# Tuning a nanobody against a bacterial phage-related protein

The target is a phage-related protein from bacteria, possibly one domain of it. Its binding site spans a strand near the start of the chain, a short loop and the helices that follow.

Target sequence: MKWSITFYNVNVQQEIRSWPVGIHADFLRLVQLLEEFGMDLRMPHSRAMGKGLFELRCKGSEGIGRAFYCTVKGQNIVILHSFIKKTQETPAKELRTAQKRLKEVKNG

Starting nanobody: QVQLQESGGGLVQAGGSLRLSCTTSGFTFSDYFMSWFRQAPGEEREFVGEISWSGGITRYADSVKGRFTISRDNAKNTFYLQMNSLKTEDTAVYYCARPRLLSPYFYLPEGYDPWGQGTQVTVSS

Structure prediction before any mutation:
Amino acid sequence: MKWSITFYNVNVQQEIRSWPVGIHADFLRLVQLLEEFGMDLRMPHSRAMGKGLFELRCKGSEGIGRAFYCTVKGQNIVILHSFIKKTQETPAKELRTAQKRLKEVKNG
Amino acid sequence: QVQLQESGGGLVQAGGSLRLSCTTSGFTFSDYFMSWFRQAPGEEREFVGEISWSGGITRYADSVKGRFTISRDNAKNTFYLQMNSLKTEDTAVYYCARPRLLSPYFYLPEGYDPWGQGTQVTVSS
Repeated sequence: MKWSITFYNVNVQQEIRSWPVGIHADFLRLVQLLEEFGMDLRMPHSRAMGKGLFELRCKGSEGIGRAFYCTVKGQNIVILHSFIKKTQETPAKELRTAQKRLKEVKNG
Repeated sequence: QVQLQESGGGLVQAGGSLRLSCTTSGFTFSDYFMSWFRQAPGEEREFVGEISWSGGITRYADSVKGRFTISRDNAKNTFYLQMNSLKTEDTAVYYCARPRLLSPYFYLPEGYDPWGQGTQVTVSS
């Protein structure tokens, strides 16, 4: 049974659509895996960040992209936030944004 | 209401050129990527290409790269498909489409809503 995937908002959708071509292509591949495996998707494709937050790990020749996501009832996944990784560490700002949106989605 | 309308289709000989237009209304056109698809008889709709909201990014299916060019005029709420070096296999109904709000299914027909009504392009040998 497949998982349904949506973006948190249009800005997230358009940001990922604008990713460099190789990273974007990897996102498309990983969305197919996420659609099939949902919560069972694991490293190297996905990383659990704790408290219901997960990180989709996209890469291409141009670099690395990250897309934070969560599950909601009914086998639904919401992609909360994305960024192109500029350093080895995830910037605290990006994590805070994803965590804020996680709370909004889970409380609604 | 959101509306998309294609125009510029017709009959053209192989090797020729044709320019399609898609005029839009009912939404903030300059906020969206816009895409062209095509559908040959008995086949599913197939992605042709897309253009970013500013026009700074264009992407094309491998079958049309180097021959087709997408452009847009945000002041006119219109985007275009310039088709050069046309081949008989380019014969199809061409559709413009807006990405379905919040869908991650890029380049797949289910990732788009709404669609135009289509314009026929026929390439004769």

Numbering runs sequentially along each chain, without an antibody scheme, and CDR1 to CDR3 are the nanobody's binding loops. All structures and binding effects here are computed, not measured in a laboratory. Each design is compared with the reference, the best design so far, which is initially the starting nanobody. Swaps are always in the nanobody.

Design 1. In CDR3, L102 pairs backbones with target F7 and rests against F7, N9 and V10, while the backbones of L102 and S103 hydrogen-bond to target Q13. Do L102Y and S103K undermine what the reference does well? Prediction: Yes, they weaken binding. No reliable pose emerges. The longer side chains may crowd this close backbone approach, though either could be responsible.

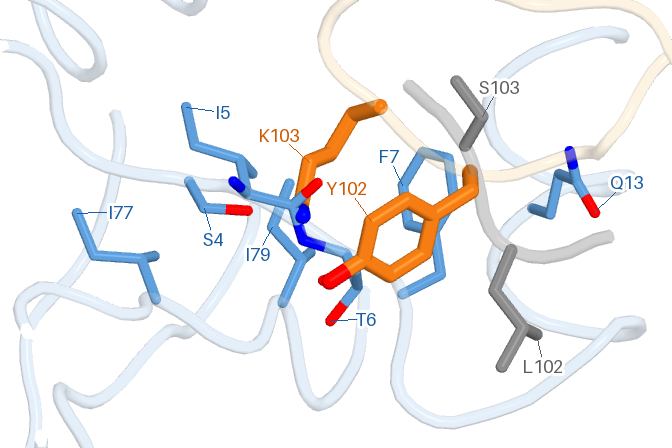
L102Y and S103K overlaid on the reference pose, with old side chains gray, new ones orange and target residues, including F7 and Q13, blue. These views use one predicted model apiece and draw its polar contacts as dashes; only those that persist from model to model count as bonds in the text.

Design 2. L102G removes the side chain lying against target F7, N9 and V10. Y105R replaces a CDR3 tyrosine that touches and hydrogen-bonds to target E35. Does binding get worse or better? Prediction: Worse, most likely. The nanobody's placement is uncertain. Arginine could in principle pair with E35, but lost packing or glycine's flexibility may outweigh that.

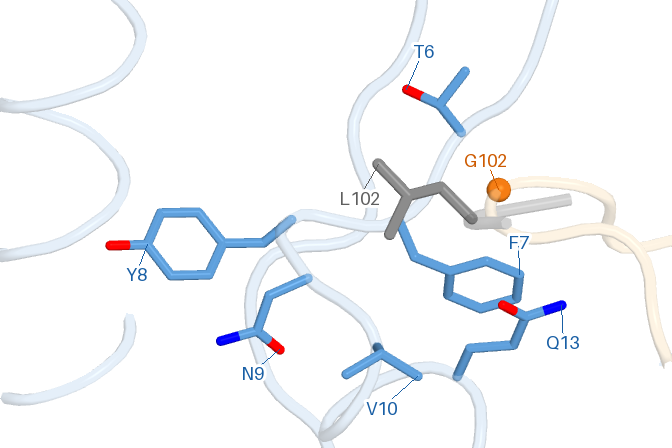
L102G beside target F7, N9 and V10.

Design 3. I57 in CDR2 touches target S18, and L101 in CDR3 touches target V10. What is the expected effect of I57N with L101V? Prediction: Diminished binding. There is no dependable pose to inspect. Asparagine is more polar and valine shorter, so either may give up useful nonpolar contact.

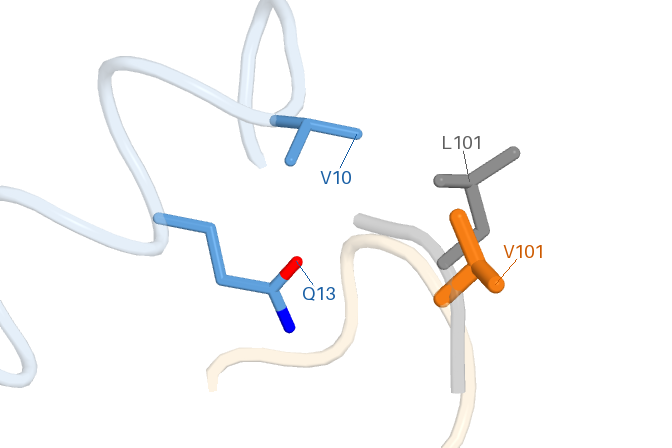
L101V near target V10 and Q13.

Design 4. L102F enlarges the residue beside target F7, N9 and V10, and Y105W replaces the hydrogen-bond partner of target E35. Is this likely to hurt the interaction? Prediction: Yes, it likely does. No clear binding arrangement appears. The larger side chains may fit poorly, and tryptophan lacks tyrosine's hydroxyl.

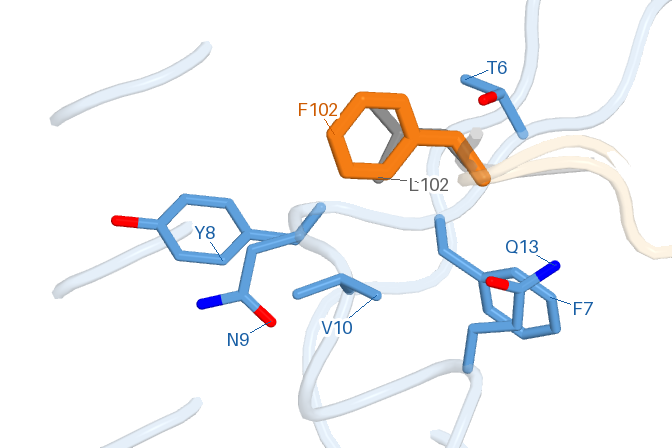
L102F beside target F7, N9 and V10.

Design 5. F33 in CDR1 lies against target R17 and S18, while F106 in CDR3 nestles among target F7, I16, R17, H24, F27 and L28. Do F33H and F106Y undermine the reference? Prediction: Yes, binding weakens. The new contacts are uncertain. Both swaps add polarity, and a hydroxyl may be costly in the largely hydrophobic pocket.

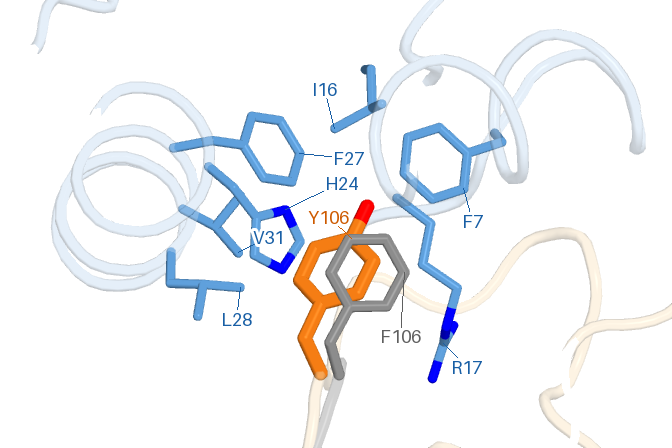
F106Y overlaid on the reference pose among target F7, I16, F27 and L28.

Design 6. P99K replaces a CDR3 proline touching target R17, and L102T shortens the side chain against target F7, N9 and V10. Is binding worse or better? Prediction: Most likely worse. No trustworthy pose results. Lysine might repel R17, or threonine might cover its patch poorly.

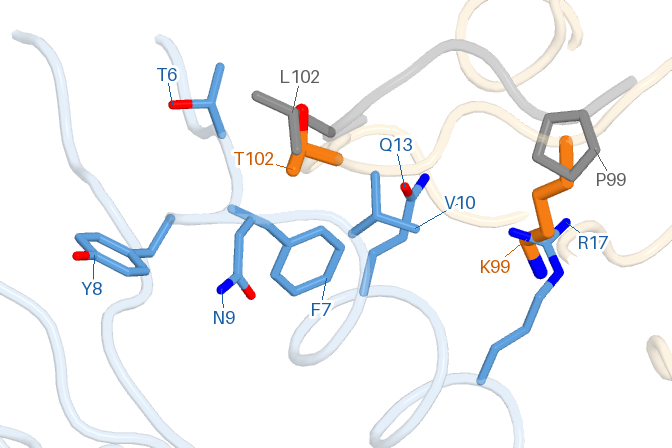
L102T and P99K overlaid on the reference pose near target F7, V10 and R17.

Design 7. The backbone of D31 in CDR1 hydrogen-bonds to target Q14, and P104 in CDR3 sits against target I5, F7, F27 and V31. What should we expect from D31R with P104V? Prediction: Greatly enhanced binding, and this becomes the reference. R31 keeps the backbone bond, and the nanobody's F33 adds its own to Q14. V104 touches target I5, T6, F7 and V31, trading F27 for more of the strand. Valine suits an extended backbone and may settle better there, but the credit belongs to the pair.

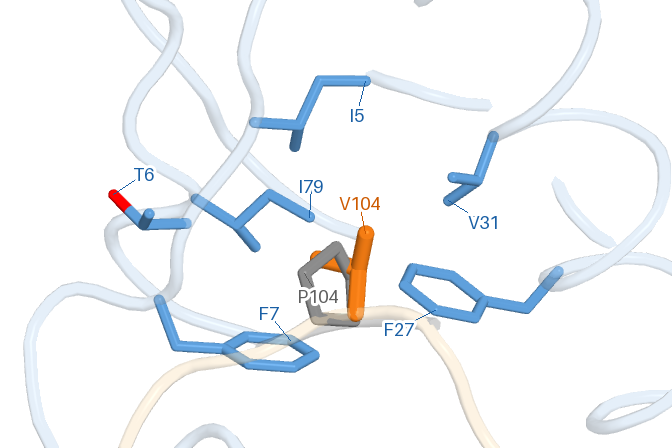
P104V among target I5, T6, F7 and V31.

Design 8. W53 in CDR2 leans on target Q14, and L102 still touches target F7, N9 and V10. Are W53G and L102K likely to hurt? Prediction: No, they should help, and both carry forward. G53 makes no lasting contact. K102 keeps the backbone pairing with target F7 and lies against F7 and N9. The nanobody's Y32 now reaches target V10, and R31 trades its bond to target Q14 for one to N11. Removing the tryptophan may let CDR1 resettle, while lysine's hydrocarbon stem may partly stand in for leucine.

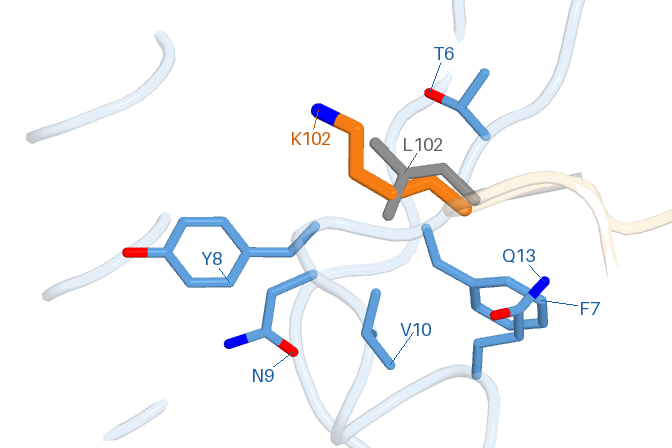
L102K beside target F7, N9 and V10.

Design 9. Y112 in CDR3 hydrogen-bonds to target R17. Does Y112E undermine what the reference does well? Prediction: Yes, severely. No reliable pose remains, although glutamate seems a natural partner for arginine. Perhaps the ring supports CDR3's shape, or another acid is unwelcome near the nanobody's E50, which already pairs with R17.

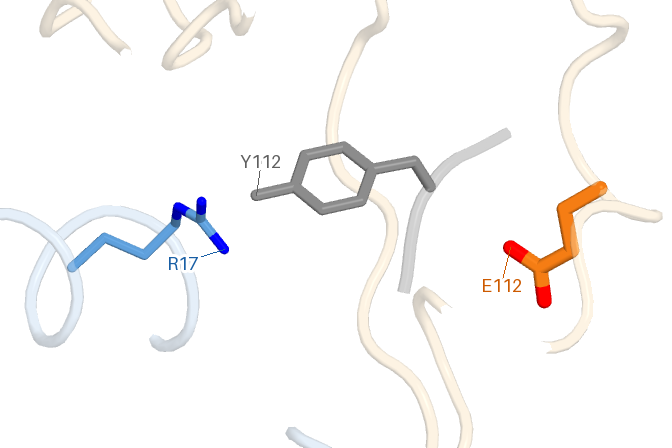
Y112E overlaid on the reference pose beside target R17.

Design 10. I57 touches target S18, and P99 touches target R17. Does binding get worse or better with I57F and P99S? Prediction: Far worse, most likely. F57 reaches both R17 and S18, and S99 hydrogen-bonds to R17. However, CDR1 loses its bonds to target N11 and Q14 and its contact with V10. Added bulk or a looser CDR3 may shift the nanobody, so that local gains cost more elsewhere.

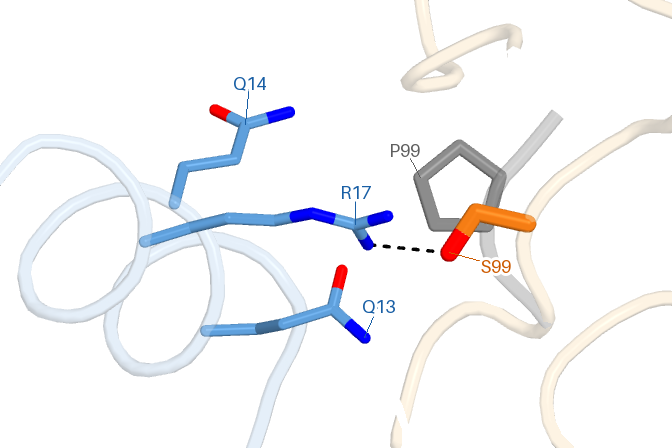
P99S near target Q13, Q14 and R17.

Design 11. E50 in CDR2 forms a salt bridge with target R17. What is the expected effect of shortening it with E50D? Prediction: Enhanced binding, so D50 joins the reference. The salt bridge persists, and the nanobody's Y107 now touches and hydrogen-bonds to R17. The nanobody's P99 and Y112 let go of that arginine, while R59 brings a like charge close. The shorter acid may position R17 better overall. Y112's hydrogen bond also appears dispensable, so its loss alone may not explain design 9.

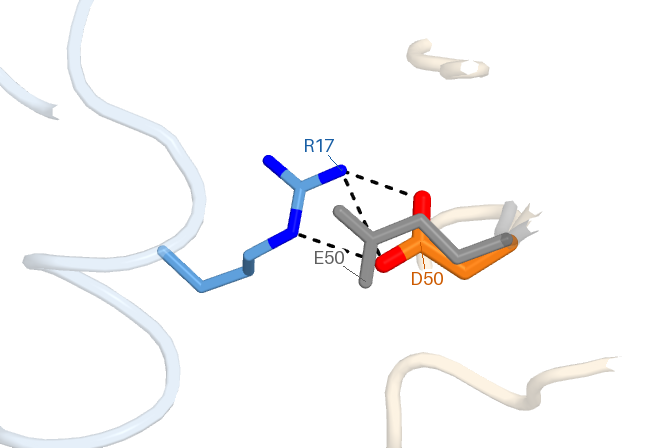
E50D beside target R17.

Design 12. F33 rests on target R17 and S18 and bonds through its backbone to Q14, while K102 lies along target F7 and N9. Are F33A and K102L likely to hurt the interaction? Prediction: Yes, badly. L102 regains target V10, but A33 keeps only R17. Elsewhere, Y32 leaves target V10, F106 leaves target F27, and Y107 loses its bond to target R17. The missing ring plausibly loosens the interface, though neither swap is tested alone.

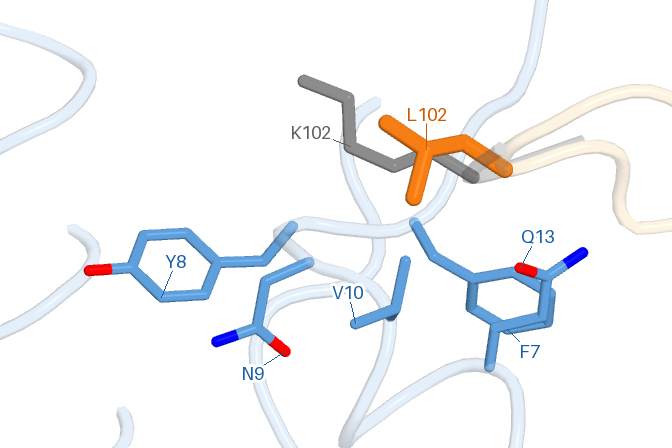
K102L beside target F7, N9 and V10.

Design 13. V104 lies against target I5, T6 and F7. Does V104F undermine that arrangement? Prediction: Yes, binding is far weaker. The complex has no clear pose. Since proline and valine both fit here, phenylalanine is probably too large, however well its hydrophobicity matches.

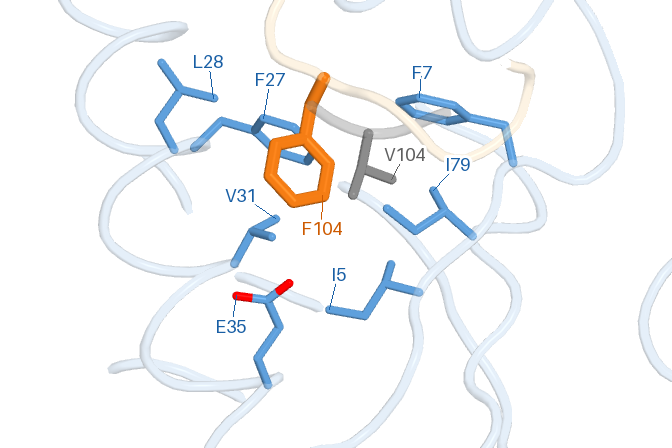
V104F among target I5, F7, F27 and V31.

Design 14. F33 covers target R17 and S18, and F106 contacts target F7, Q13, I16, R17, H24, F27 and L28. Is binding worse or better with F33Y and F106W? Prediction: Much worse, most likely. No dependable contacts can be read. Tryptophan may overfill the pocket, but as in design 5, the change at position 33 could also be responsible.

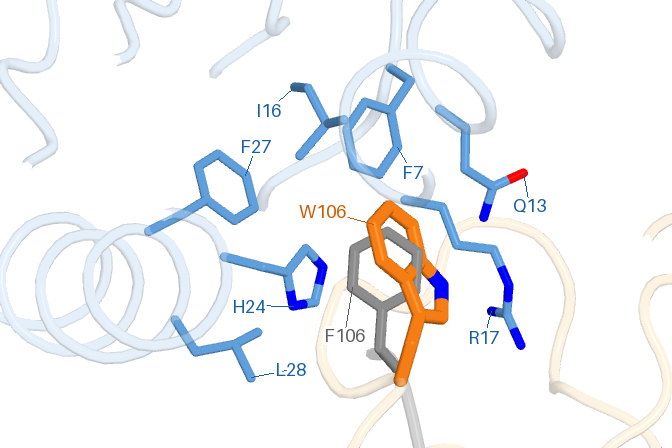
F106W among target F7, I16, H24, F27 and L28.

Design 15. Y105 touches and hydrogen-bonds to target E35. Y107, also in CDR3, lies against target R17, H24 and L28, hydrogen-bonding to R17 and H24. What should we expect from Y105H with Y107E? Prediction: Diminished binding. H105 keeps the bond to E35 but loses the packing, and E107 touches only L28. The tyrosines probably supply surface coverage that these smaller polar residues cannot match.

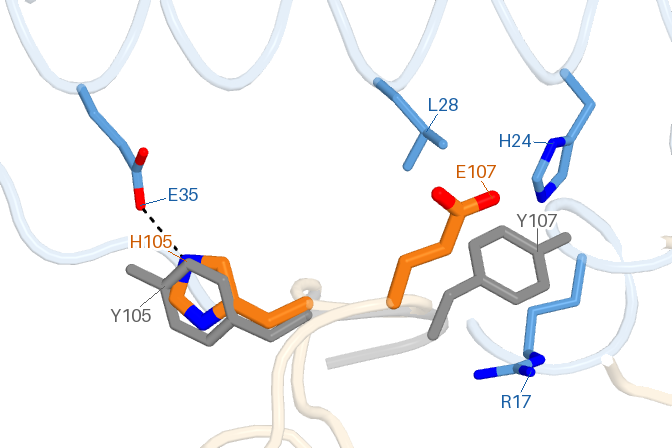
Y107E and Y105H near target R17, H24, L28 and E35.

Design 16. Y107T changes only the tyrosine spanning target R17, H24 and L28. Is it likely to hurt? Prediction: Yes, greatly. The nanobody cannot be placed with confidence. Threonine keeps a hydroxyl but has little reach and, like glutamate, lacks the ring that seems to suit this surface.

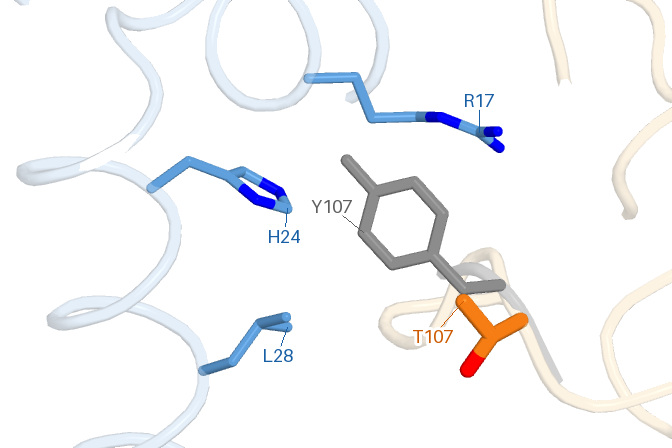
Y107T near target R17, H24 and L28.

The best overall is design 11, which carries D31R, E50D, W53G, L102K and P104V and is predicted to bind far better than the start.

Its sequence: QVQLQESGGGLVQAGGSLRLSCTTSGFTFSRYFMSWFRQAPGEEREFVGDISGSGGITRYADSVKGRFTISRDNAKNTFYLQMNSLKTEDTAVYYCARPRLKSVYFYLPEGYDPWGQGTQVTVSS

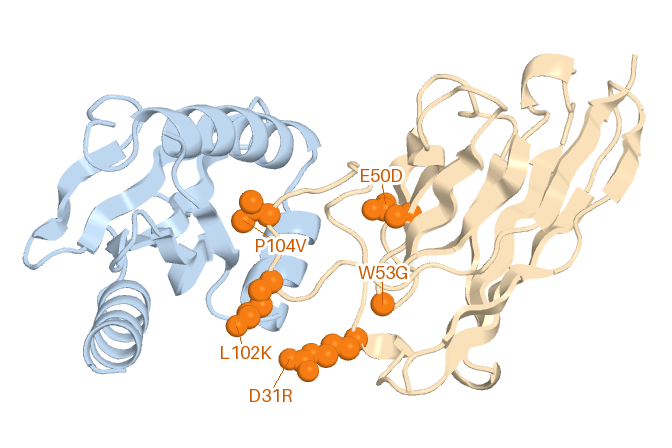
The final complex, with the target pale blue, the nanobody pale orange and side chains that differ from the start as orange spheres.

For this target, the predictions favor an interface carried by CDR3. Its backbone pairs with target F7 at position 102 and bonds to target Q13 at positions 100, 102 and 103. The favored side chains are a compact valine at 104, phenylalanine at 106 in the hydrophobic pocket, and tyrosines at 105, facing target E35, and at 107, across target R17, H24 and L28. Around target R17 and S18, they favor a short acid at 50, phenylalanine at 33 and isoleucine at 57. The nanobody's R31, G53 and K102 are supported only as parts of pairs.

The clearest things to avoid, each tested alone, are a bulky ring at 104, a short threonine at 107 and an acid replacing tyrosine at 112. Paired swaps also caution against altering the nanobody's F33, P99 or F106. Throughout, the predictions favor side chains sized to their place over those that merely add bulk or a matching charge.